# Reading an antibody interface on TorD, one swap at a time

The target is the cytoplasmic chaperone TorD from Sphingomonas, or perhaps one domain of it. The binder is an antibody Fv, made of a heavy chain (VH) and a light chain (VL). Everything said here about binding is a prediction read from modelled structures; neither the poses nor the outcomes were measured.

Target sequence: MEQLSPTDALREAISRVGSQSAMGRLVGVTQAAVWGWLKLNKPLPAEHVLLVERETGIPKEVLRPDIYPDDSATPRASLEPAR

Starting design: VH: EVQLVESGGGLVQPGGSLRLSCAASGFTYRGDSMHWVRQAPGKGLEWVASIIPYTGRTSYADSVKGRFTISADTSKNTAYLQMNSLRAEDTAVYYCARTNFDYTRSNSGHPLLYWGQGTLVTVSS VL: DIQMTQSPSSLSASVGDRVTITCRASQSIDDDKLAWYQQKPGKAPKLLIYSASTLQSGVPSRFSGSRSGTDFTLTISSLQPEDFATYYCQQAYTFLILTFGQGTKVELK

A model of the two together, with the target as the first chain:
């Protein structure tokens, strides 16, 4: 079983935001910078992860698993049945 | 198992208000989106509003902007649709529907995989 | 905004027929923004196909989806009695904004 690579997570984030230009506007960089990340197979830069998580819904643990550990023991509303 | 259960439908006069609820259970992923989709009698499906409960981001159809508010309470695993200034054309079965964001696949779309059974809203003078 | 024009609005067919339903997008959209649903009277819609051509788990292989330009097509290769239903395409090109086609009612002769 393979998880999305960080670069593929970035591609999904860009798809959700709408375009490389829209991602650049969101995170305060040029479209050329965004394109450069994809061309070099880079992940989303760390300083943008929390904003992109908020705007796209892609968890930070998927965007940057090297920075944010997947803590599946953390309570989430979707994990418990209603009483 | 994944379940979505709508409630709060009923009969209301034009100009009135109702609040719909969508109680969710059995989900294991974050980052899913939740949507209200309505269907007037004998008509097709119409998207109404969306929310990502995890982040609170929302969107609305033009036909309901300013009148309807979507919200979520993640502690209760429940989304809501507050409907104000109701009109006869808002009469419909209201479905809640949810994606299953599967970040183990690089080419996944965001289809509405899970649906509730619907709750009927009738706006009649 | 991107409109989806679904055709035909209804059709009648016999068991065993090949059935084709088309949704035309008003402009080009990516495949991963397009899904197909089946709805039977009194029931919620059921996902058939996502990402234009990917069959949802548990859906019979007689259902398929394809694309040519701005036309997306749902095909039922050999119609069965349980396939009597209304079919909808749905696009989500703009994140969190959905648009459904008008629907196609498939009736058995």
């Amino acid at each position: 079983m393979e998880q999305l690579s960080p670069t593929d997570a970035l591609r999904e984030a860009i798809s959700r935001v709408g375009s490389q230009s829209a991602m650049g506007r969101l995170v305060g960089v040029t479209q050329a910078a965004v394109w450069g990340w994809l061309k070099l197979n880079k992940p989303l830069p760390a300083e943008h992860v929390l904003l992109v998580e908020r705007e796209t819904g892609i968890p930070k643990e998927v965007l940057r698993p090297d920075i944010y550990p997947d803590d599946s023991a953390t309570p989430r509303a979707s994990l418990e049945p209603a009483r | 198992e994944v379940q979505l259960v709508e409630s709060g439908g009923g009969l209301v006069q034009p100009g009135g208000s109702l609040r719909l609820s969508c109680a969710a259970s059995g989900f294991t992923y974050r980052g899913d989106s939740m949507h209200w989709v309505r269907q007037a009698p004998g008509k097709g499906l119409e998207w109404v509003a969306s929310i990502i409960p995890y982040t609170g981001r929302t969107s609305y159809a033009d036909s309901v902007k300013g009148r309807f508010t979507i919200s979520a309470d993640t502690s209760k695993n429940t989304a809501y649709l507050q409907m104000n200034s109701l009109r006869a054309e808002d009469t419909a079965v209201y479905y809640c529907a949810r994606t299953n964001f599967d970040y183990t696949r690089s080419n996944s779309g965001h289809p509405l995989l899970y649906w509730g059974q619907g709750t009927l809203v009738t706006v009649s003078s | 905004d991107i409109q989806m024009t679904q055709s035909p609005s209804s059709l009648s067919a016999s068991v065993g027929d090949r059935v084709t339903i088309t949704c035309r997008a008003s402009q080009s959209i990516d495949d991963d923004k397009l899904a197909w649903y089946q709805q039977k009277p009194g029931k919620a819609p059921k996902l058939l196909i996502y990402s234009a051509s990917t069959l949802q788990s548990g859906v019979p292989s007689r259902f398929s989806g394809s694309r040519s330009g701005t036309d997306f097509t749902l095909t039922i290769s050999s119609l069965q009695p349980e396939d009597f239903a209304t079919y909808y395409c749905q696009q989500a090109y703009t994140f969190l904004i959905l648009t459904f086609g008008q629907g196609t009612k498939v009736e058995l002769k």

Residues are numbered straight along each chain, so antibody numbering schemes don't apply.

## How the starting design sits

The target site mixes helices and loops, and it carries a lot of charge. E12, E53, E55 and E61 are acidic, R16 and R76 are basic, and small or greasy residues such as L4, G57, I58 and P59 lie among them.

VH makes most of the contacts. In CDR1, VH R30 forms a salt bridge with target E61, although it also sits near the like-charged R76. In CDR2, VH I52 rests on G57, Y54 hydrogen-bonds to E53, and the side chains of T55 and R57 reach the backbone of R54 and E55. In CDR3, F101 lies against E12, R16 and I58, Y103 pairs backbone to backbone with L4, and H110 hydrogen-bonds to E12 and R16. VL adds K33, bonded to S15, and F95, which sits on R16 and T56.

Each mutant below is compared with the template, meaning the best design so far. Try to answer each question before reading on.

## The third loop of VL

Begin with Y93L in VL CDR3. Y93 has no steady contact with the target, and the swap trades a large polar aromatic for a smaller, greasy side chain. Can you tell how predicted binding shifts, if at all?

It shifts upward, by a wide margin, and this mutant becomes the template. L93 itself only grazes target G18. The whole pose moves, though, and VH I52 now reaches T56, Y54 reaches G57 and H110 reaches S15. The benefit is probably indirect, with a smaller residue allowing a better fit elsewhere.

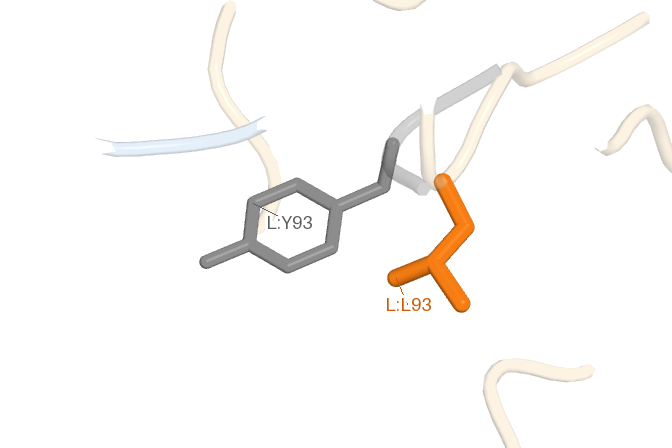
Close-up of VL Y93L, old side chain gray and new one orange, with the old binder laid onto the new pose and no target residue (blue in these views) close enough to be drawn. The close-ups each come from a single predicted structure, whose polar contacts are dashed; the text goes by what most predictions agree on, which may be fewer bonds.

## The first loops and the tip of VH CDR3

Next come two swaps together, VH G31A + VL D32H. The backbone of G31 hydrogen-bonds to target R16, while D32 hydrogen-bonds to S15. Does the pair help or hurt?

It hurts, and the predicted loss is large, so the template stays. A31 keeps the backbone bond to R16, but H32 merely brushes S15. The pose also shifts, and VH Y54 loses E53 while T55 loses the backbone of R54. Losing those CDR2 contacts probably matters, but the pair can't tell us which swap is responsible.

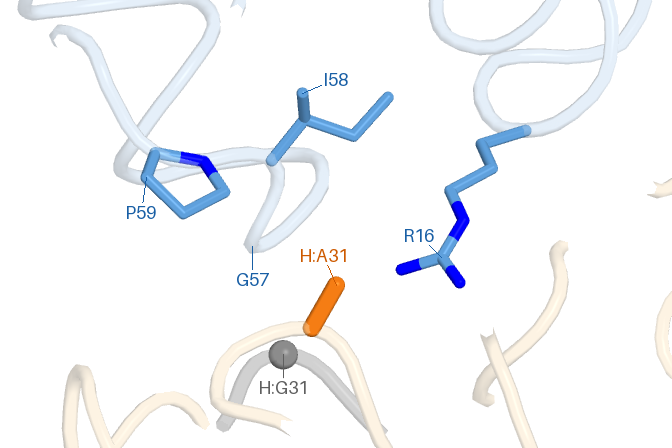
Close-up of VH G31A with target residues R16, G57, I58 and P59.

Now consider VH R105P + VL D30S. R105, at the tip of CDR3, lightly touches target L4, and D30 has no steady contact. Could this pair cost the binder some of its predicted grip?

Yes, the modelled grip loosens, and the template is kept. P105 actually rests more firmly on L4, and S30 still touches nothing. The pose shifts and VH Y54 comes away from G57. A better local contact evidently doesn't guarantee a better predicted interface.

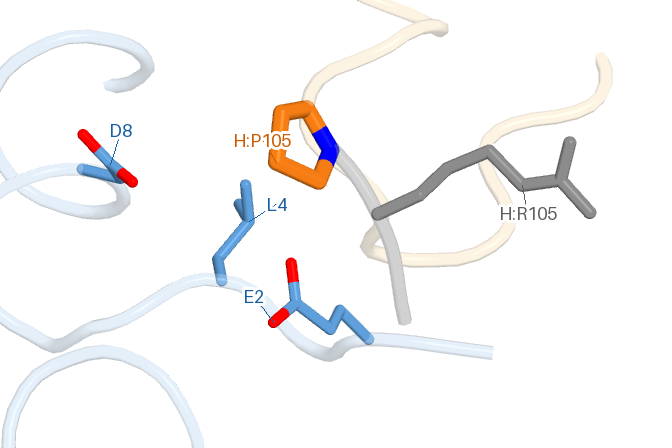
Close-up of VH R105P with target residues E2, L4 and D8.

## Both third loops, and Y54

VL I97L exchanges one greasy side chain for another of the same size. I97 has no steady contact with the target. Would this mutant be preferred over the template for engaging TorD?

No; neither is predicted to bind better, and the template remains. L97 makes no steady contact either, although VH T104 picks up M1. So conservative a change, away from the target, would be expected to matter little.

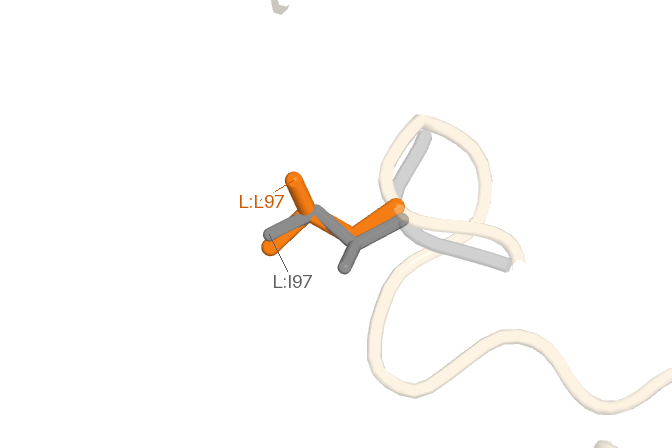
Close-up of VL I97L, with no target residue close enough to be drawn.

The next mutant is VH F101H + VL L93F. In the template F101 lies against target L4, E12, R16 and I58, and L93 grazes G18. Is the effect on predicted affinity positive, negative or null?

Negative, and strongly so; the template is unchanged. Neither H101 nor F93 has a steady contact. In the shifted pose VH I52 also loses T56, and G31 loses its backbone bond to R16. Histidine is smaller and more polar than phenylalanine, so it is probably a poor substitute on this partly greasy patch, though F93 may share the blame.

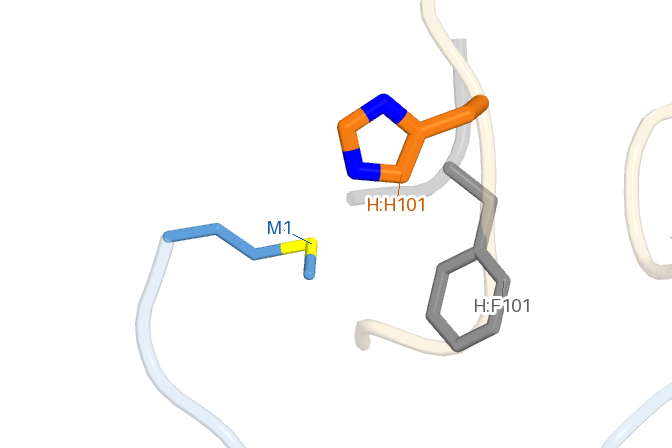
Close-up of VH F101H, with the old binder laid onto the new pose, and target residue M1.

VH Y54F + R105Y changes two loops of the same chain. Y54 hydrogen-bonds to target E53 and lies over E53, G57 and P59, while R105 only skims L4. Is it true that this pair would leave predicted binding unaffected?

No, binding is predicted to drop, so the template holds. F54 covers the same three residues but has no hydroxyl, and the bond to E53 is gone. Y105 settles on L4. The missing polar contact with an acidic residue is a plausible reason, though the pose shifts too and R105Y isn't tested alone.

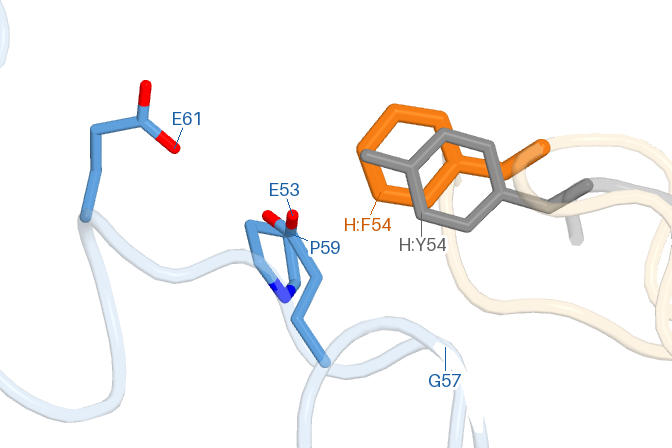
Close-up of VH Y54F with target residues E53, G57, P59 and E61.

## Along VH CDR3

Here is VH R105P again, this time without the VL swap. The arginine still has only its light touch on target L4. How does predicted binding shift, if it does?

It shifts downward, and far; the template stays put. P105 gains a firmer contact with L4, just as before. But the pose moves, VH R57 loses its bond to the backbone of E55, and H110 no longer rests on S15 or R16. Those distant losses probably outweigh the local gain.

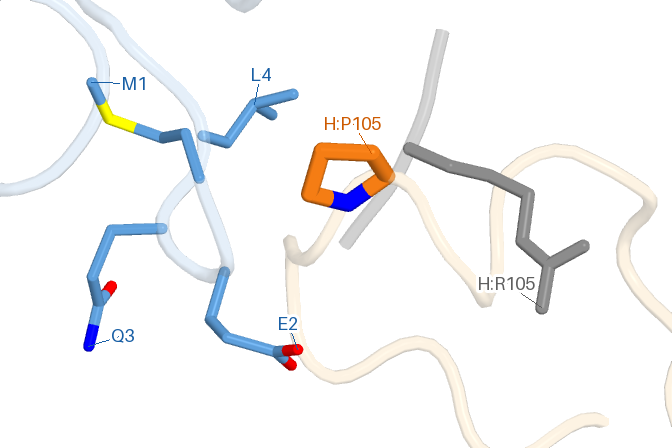
Close-up of VH R105P with target residues M1, E2, Q3 and L4.

VH Y103L is another single swap. Y103 pairs backbone to backbone with target L4, and its side chain lies on P59 and V62. Does putting leucine here help or hurt?

It hurts, by prediction, and the template is retained. L103 keeps the backbone pairing and the contact with P59, but it touches R76 in place of V62. A smaller side chain without an aromatic ring probably covers this patch less well.

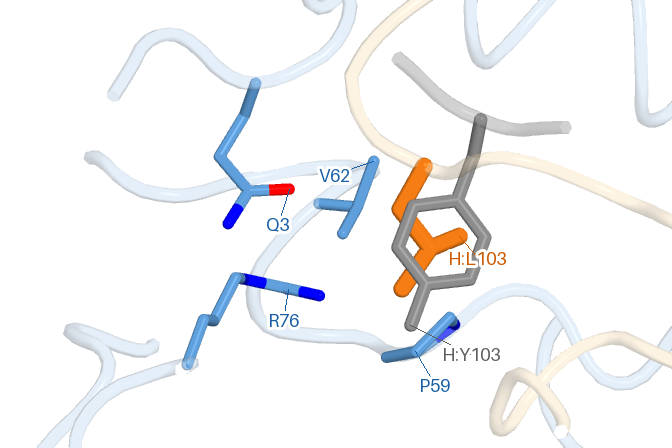
Close-up of VH Y103L with target residues Q3, P59, V62 and R76.

VH I52Y + T104Y brings in two large aromatics. I52 rests on target T56 and G57, and T104 lightly touches E2, Q3 and L4. Could the pair cost the binder some of its predicted grip?

Yes, the grip loosens greatly in the model, and the template carries on. Y52 bonds to R16 and to the backbone of T56, and Y104 lies on V62 and R76. Yet the pose shifts, VH R30 loses its salt bridge with E61, and Y54 loses E53. The added bulk may have forced that trade, but the two positions can't be separated.

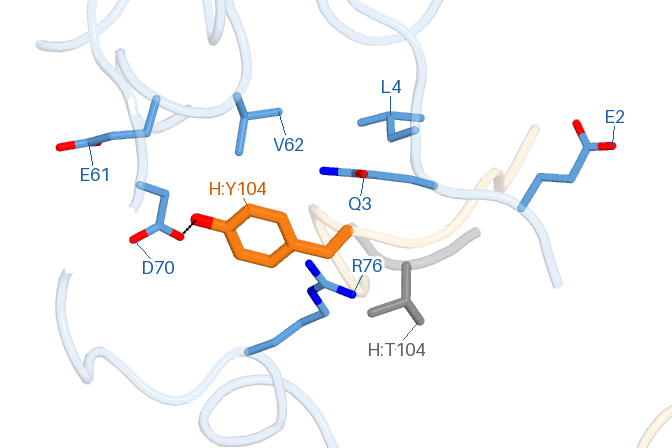
Close-up of VH T104Y with target residues E2, Q3, L4, E61, V62, D70 and R76.

## Where the third loops leave the target

Now take VH P111K + VL L98W. Neither P111 nor L98 has a steady contact with the target. Would this mutant be preferred over the template?

Yes, it is predicted to bind better, and it becomes the new template. K111 and W98 don't make steady contacts either. Around them VH H110 gains a bond to the backbone of S15 but loses E12, R57 loses the backbone of E55, and VL F95 leaves T56. With gains and losses mixed, the contacts don't explain the improvement.

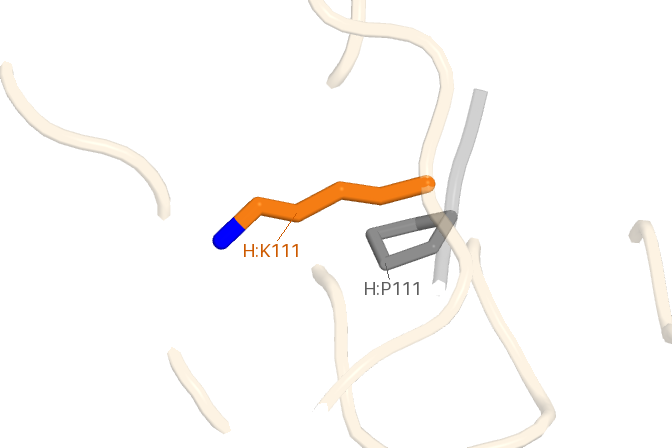
Close-up of VH P111K, with no target residue close enough to be drawn.

VH Y54N + VL F95M comes next. Y54 bonds to target E53 and lies over E53, G57 and P59. F95 sits on R16 and also pairs with it backbone to backbone. Is the effect on predicted affinity positive, negative or null?

Negative, by a large margin, so the template survives. N54 bonds to the backbone of G57 and touches only that residue, while M95 keeps both of its contacts with R16. The pose shifts as well. Asparagine is too small to replace the tyrosine's broad contact, which probably contributes, though a hidden cost at M95 can't be excluded.

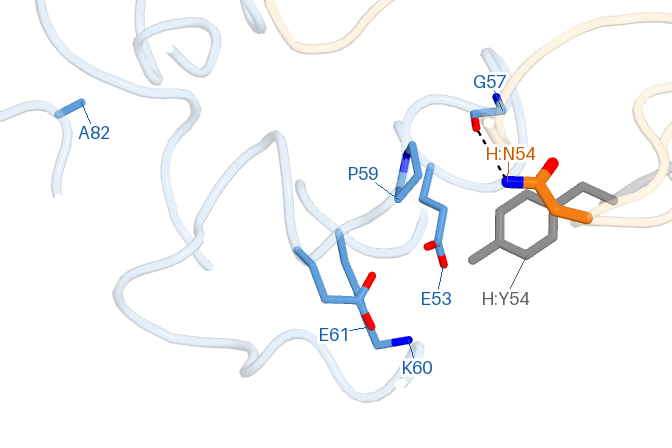
Close-up of VH Y54N with target residues E53, G57, P59, K60, E61 and A82.

In VH G31S + Y103F, both swaps are small. The backbone of G31 bonds to target R16; Y103 pairs with the backbone of L4 and rests on V62. Is it true that predicted binding would be left unaffected?

No, it is predicted to drop, and the template is kept. S31 holds R16 and adds a side-chain bond to the backbone of G57. F103 covers L4, I58 and P59 but loses the backbone pairing. In the shifted pose H110 loses S15 and R16, a likely part of the cost, whichever swap caused it.

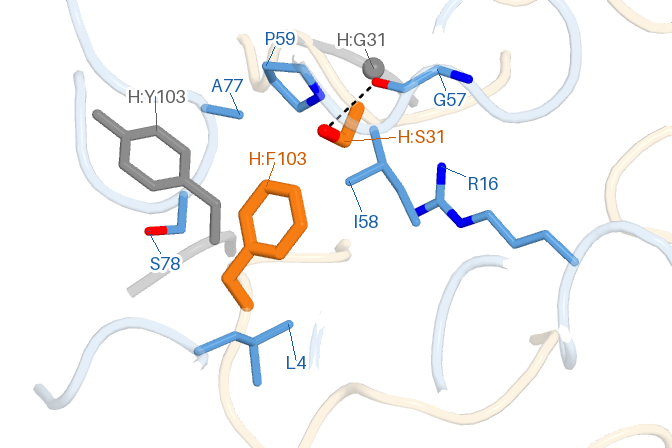
Close-up of VH Y103F and G31S with target residues L4, R16, G57, I58, P59, A77 and S78.

VH T104R + H110E introduces two charges. T104 brushes target E2, Q3 and L4, while H110 bonds to the backbone of S15 and rests on S15 and R16. How does predicted binding shift, if at all?

It shifts far downward, leaving the template in place. R104 lies on M1 and E2, but E110 loses the old contacts and ends up near E12, another acid. Repulsion between the two is a likely contributor. The pose shifts too, and the backbone of VH G31 loses R16.

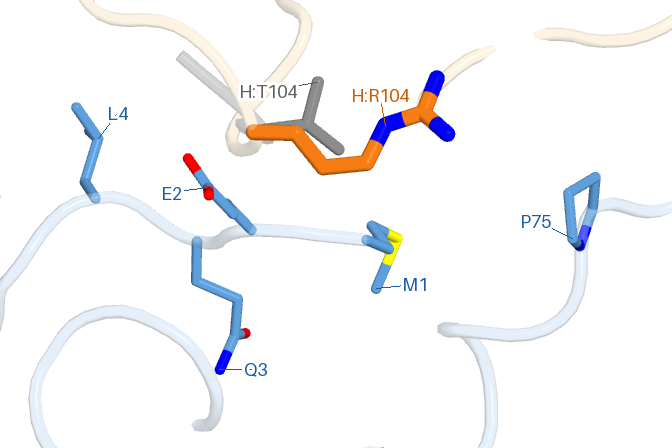
Close-up of VH T104R with target residues M1, E2, Q3, L4 and P75.

## From the CDR3 tip to CDR2

The pair VH R105P + VL D30S returns, now on a template carrying VH K111 and VL W98. As before, R105 skims target L4 and D30 has no steady contact. Does the pair help or hurt here?

It helps, according to the prediction, and the mutant becomes the template. P105 rests on E2 and L4, S30 touches nothing, and VL K33 gains contact with S15. This time no shift of the pose accompanies the swap, which may be why the local gain counts. The same edits can be judged differently in a different background.

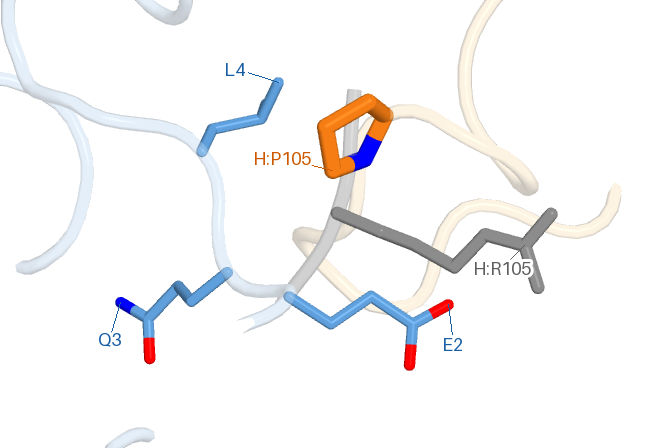
Close-up of VH R105P with target residues E2, Q3 and L4.

VH Y103L also gets a second look on this newer template. Y103 again pairs with the backbone of target L4 and rests on P59 and V62. Could leucine cost some of the predicted grip?

Yes, the grip loosens in the model, and the template stands. L103 keeps the backbone pairing and V62 but loses P59. As before, the smaller, non-aromatic side chain probably covers less of the surface.

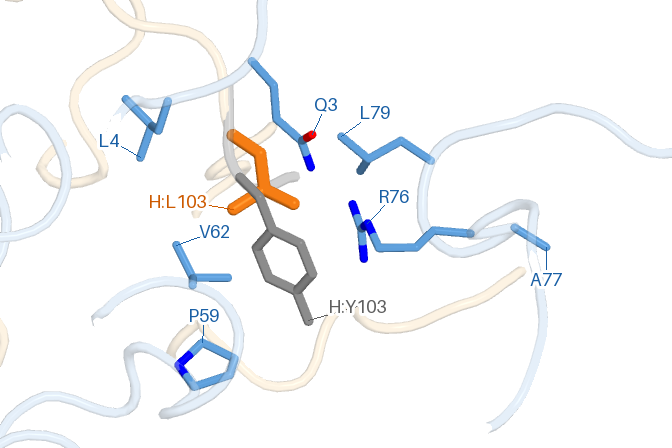
Close-up of VH Y103L with target residues Q3, L4, P59, V62, R76, A77 and L79.

Consider, finally, VH T55K + R57D in CDR2. T55 bonds to the backbone of target R54 and rests on that residue, and R57 makes a salt bridge with E55. Would this mutant be preferred over the template?

No, the template is predicted to bind far better. K55 reaches the backbone of both R54 and E55, but D57 has no steady contact. The pose shifts, VH I52 loses T56 and F101 loses R16. Replacing a positive charge with a negative one opposite E55 is a likely cause, though K55 isn't tested separately.

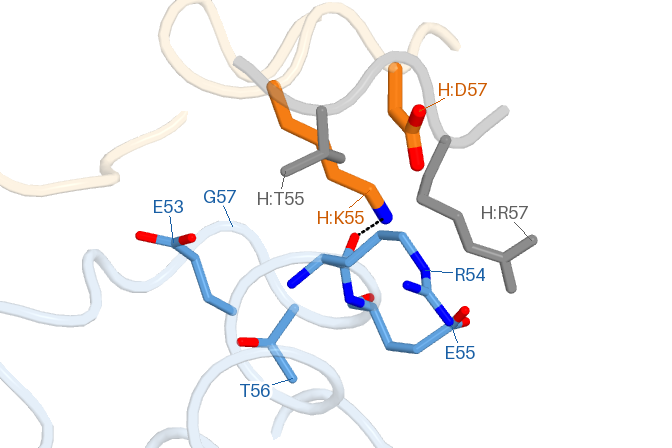
Close-up of VH T55K and R57D with target residues E53, R54, E55, T56 and G57.

## The finished design

The overall best is therefore the template that carries VH R105P and P111K with VL D30S, Y93L and L98W. It is predicted to bind far better than the starting design.

Final design: VH: EVQLVESGGGLVQPGGSLRLSCAASGFTYRGDSMHWVRQAPGKGLEWVASIIPYTGRTSYADSVKGRFTISADTSKNTAYLQMNSLRAEDTAVYYCARTNFDYTPSNSGHKLLYWGQGTLVTVSS VL: DIQMTQSPSSLSASVGDRVTITCRASQSISDDKLAWYQQKPGKAPKLLIYSASTLQSGVPSRFSGSRSGTDFTLTISSLQPEDFATYYCQQALTFLIWTFGQGTKVELK

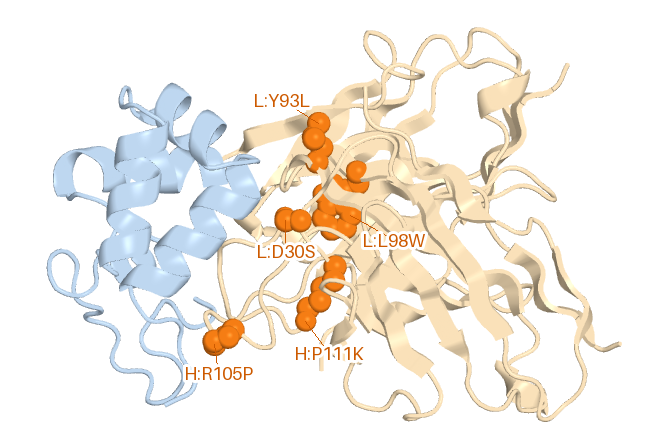
The whole final complex, target pale blue and binder pale orange, with the side chains that differ from the start shown as orange spheres.

## What this target wants from a binder

The predictions favor a VH-led interface that answers the target's acids with positive or hydrogen-bonding side chains. VH R30 pairs with E61, R57 with E55, and Y54 with E53. At Y54, both the ring and the hydroxyl seem useful: phenylalanine and asparagine each lose the bond to E53, though both were tested alongside other swaps. Acidic side chains look risky here, as D57 and E110 suggest, with the same caution.

The greasier ground around L4, I58, P59 and V62 appears to favor aromatics. VH F101 fills part of it, and histidine there looks poor. Tyrosine at VH 103 has the clearest support, since leucine alone is predicted to be worse on two templates; phenylalanine also fares worse, but only alongside G31S.

Near S15 and R16, the predictions favor keeping VH H110, the backbone bond from G31, and VL D32, K33 and F95. The evidence for each is indirect or comes from paired swaps. Extra bulk at VH 52 and 104 is best treated warily for the same reason.

Finally, look beyond direct contacts. VL L93 barely meets the target, yet the swap that placed it there brings a large predicted gain. Proline at VH 105 is favored only in the later background, together with VL S30. Before trusting a new local contact, check that the rest of the pose has stayed where it was.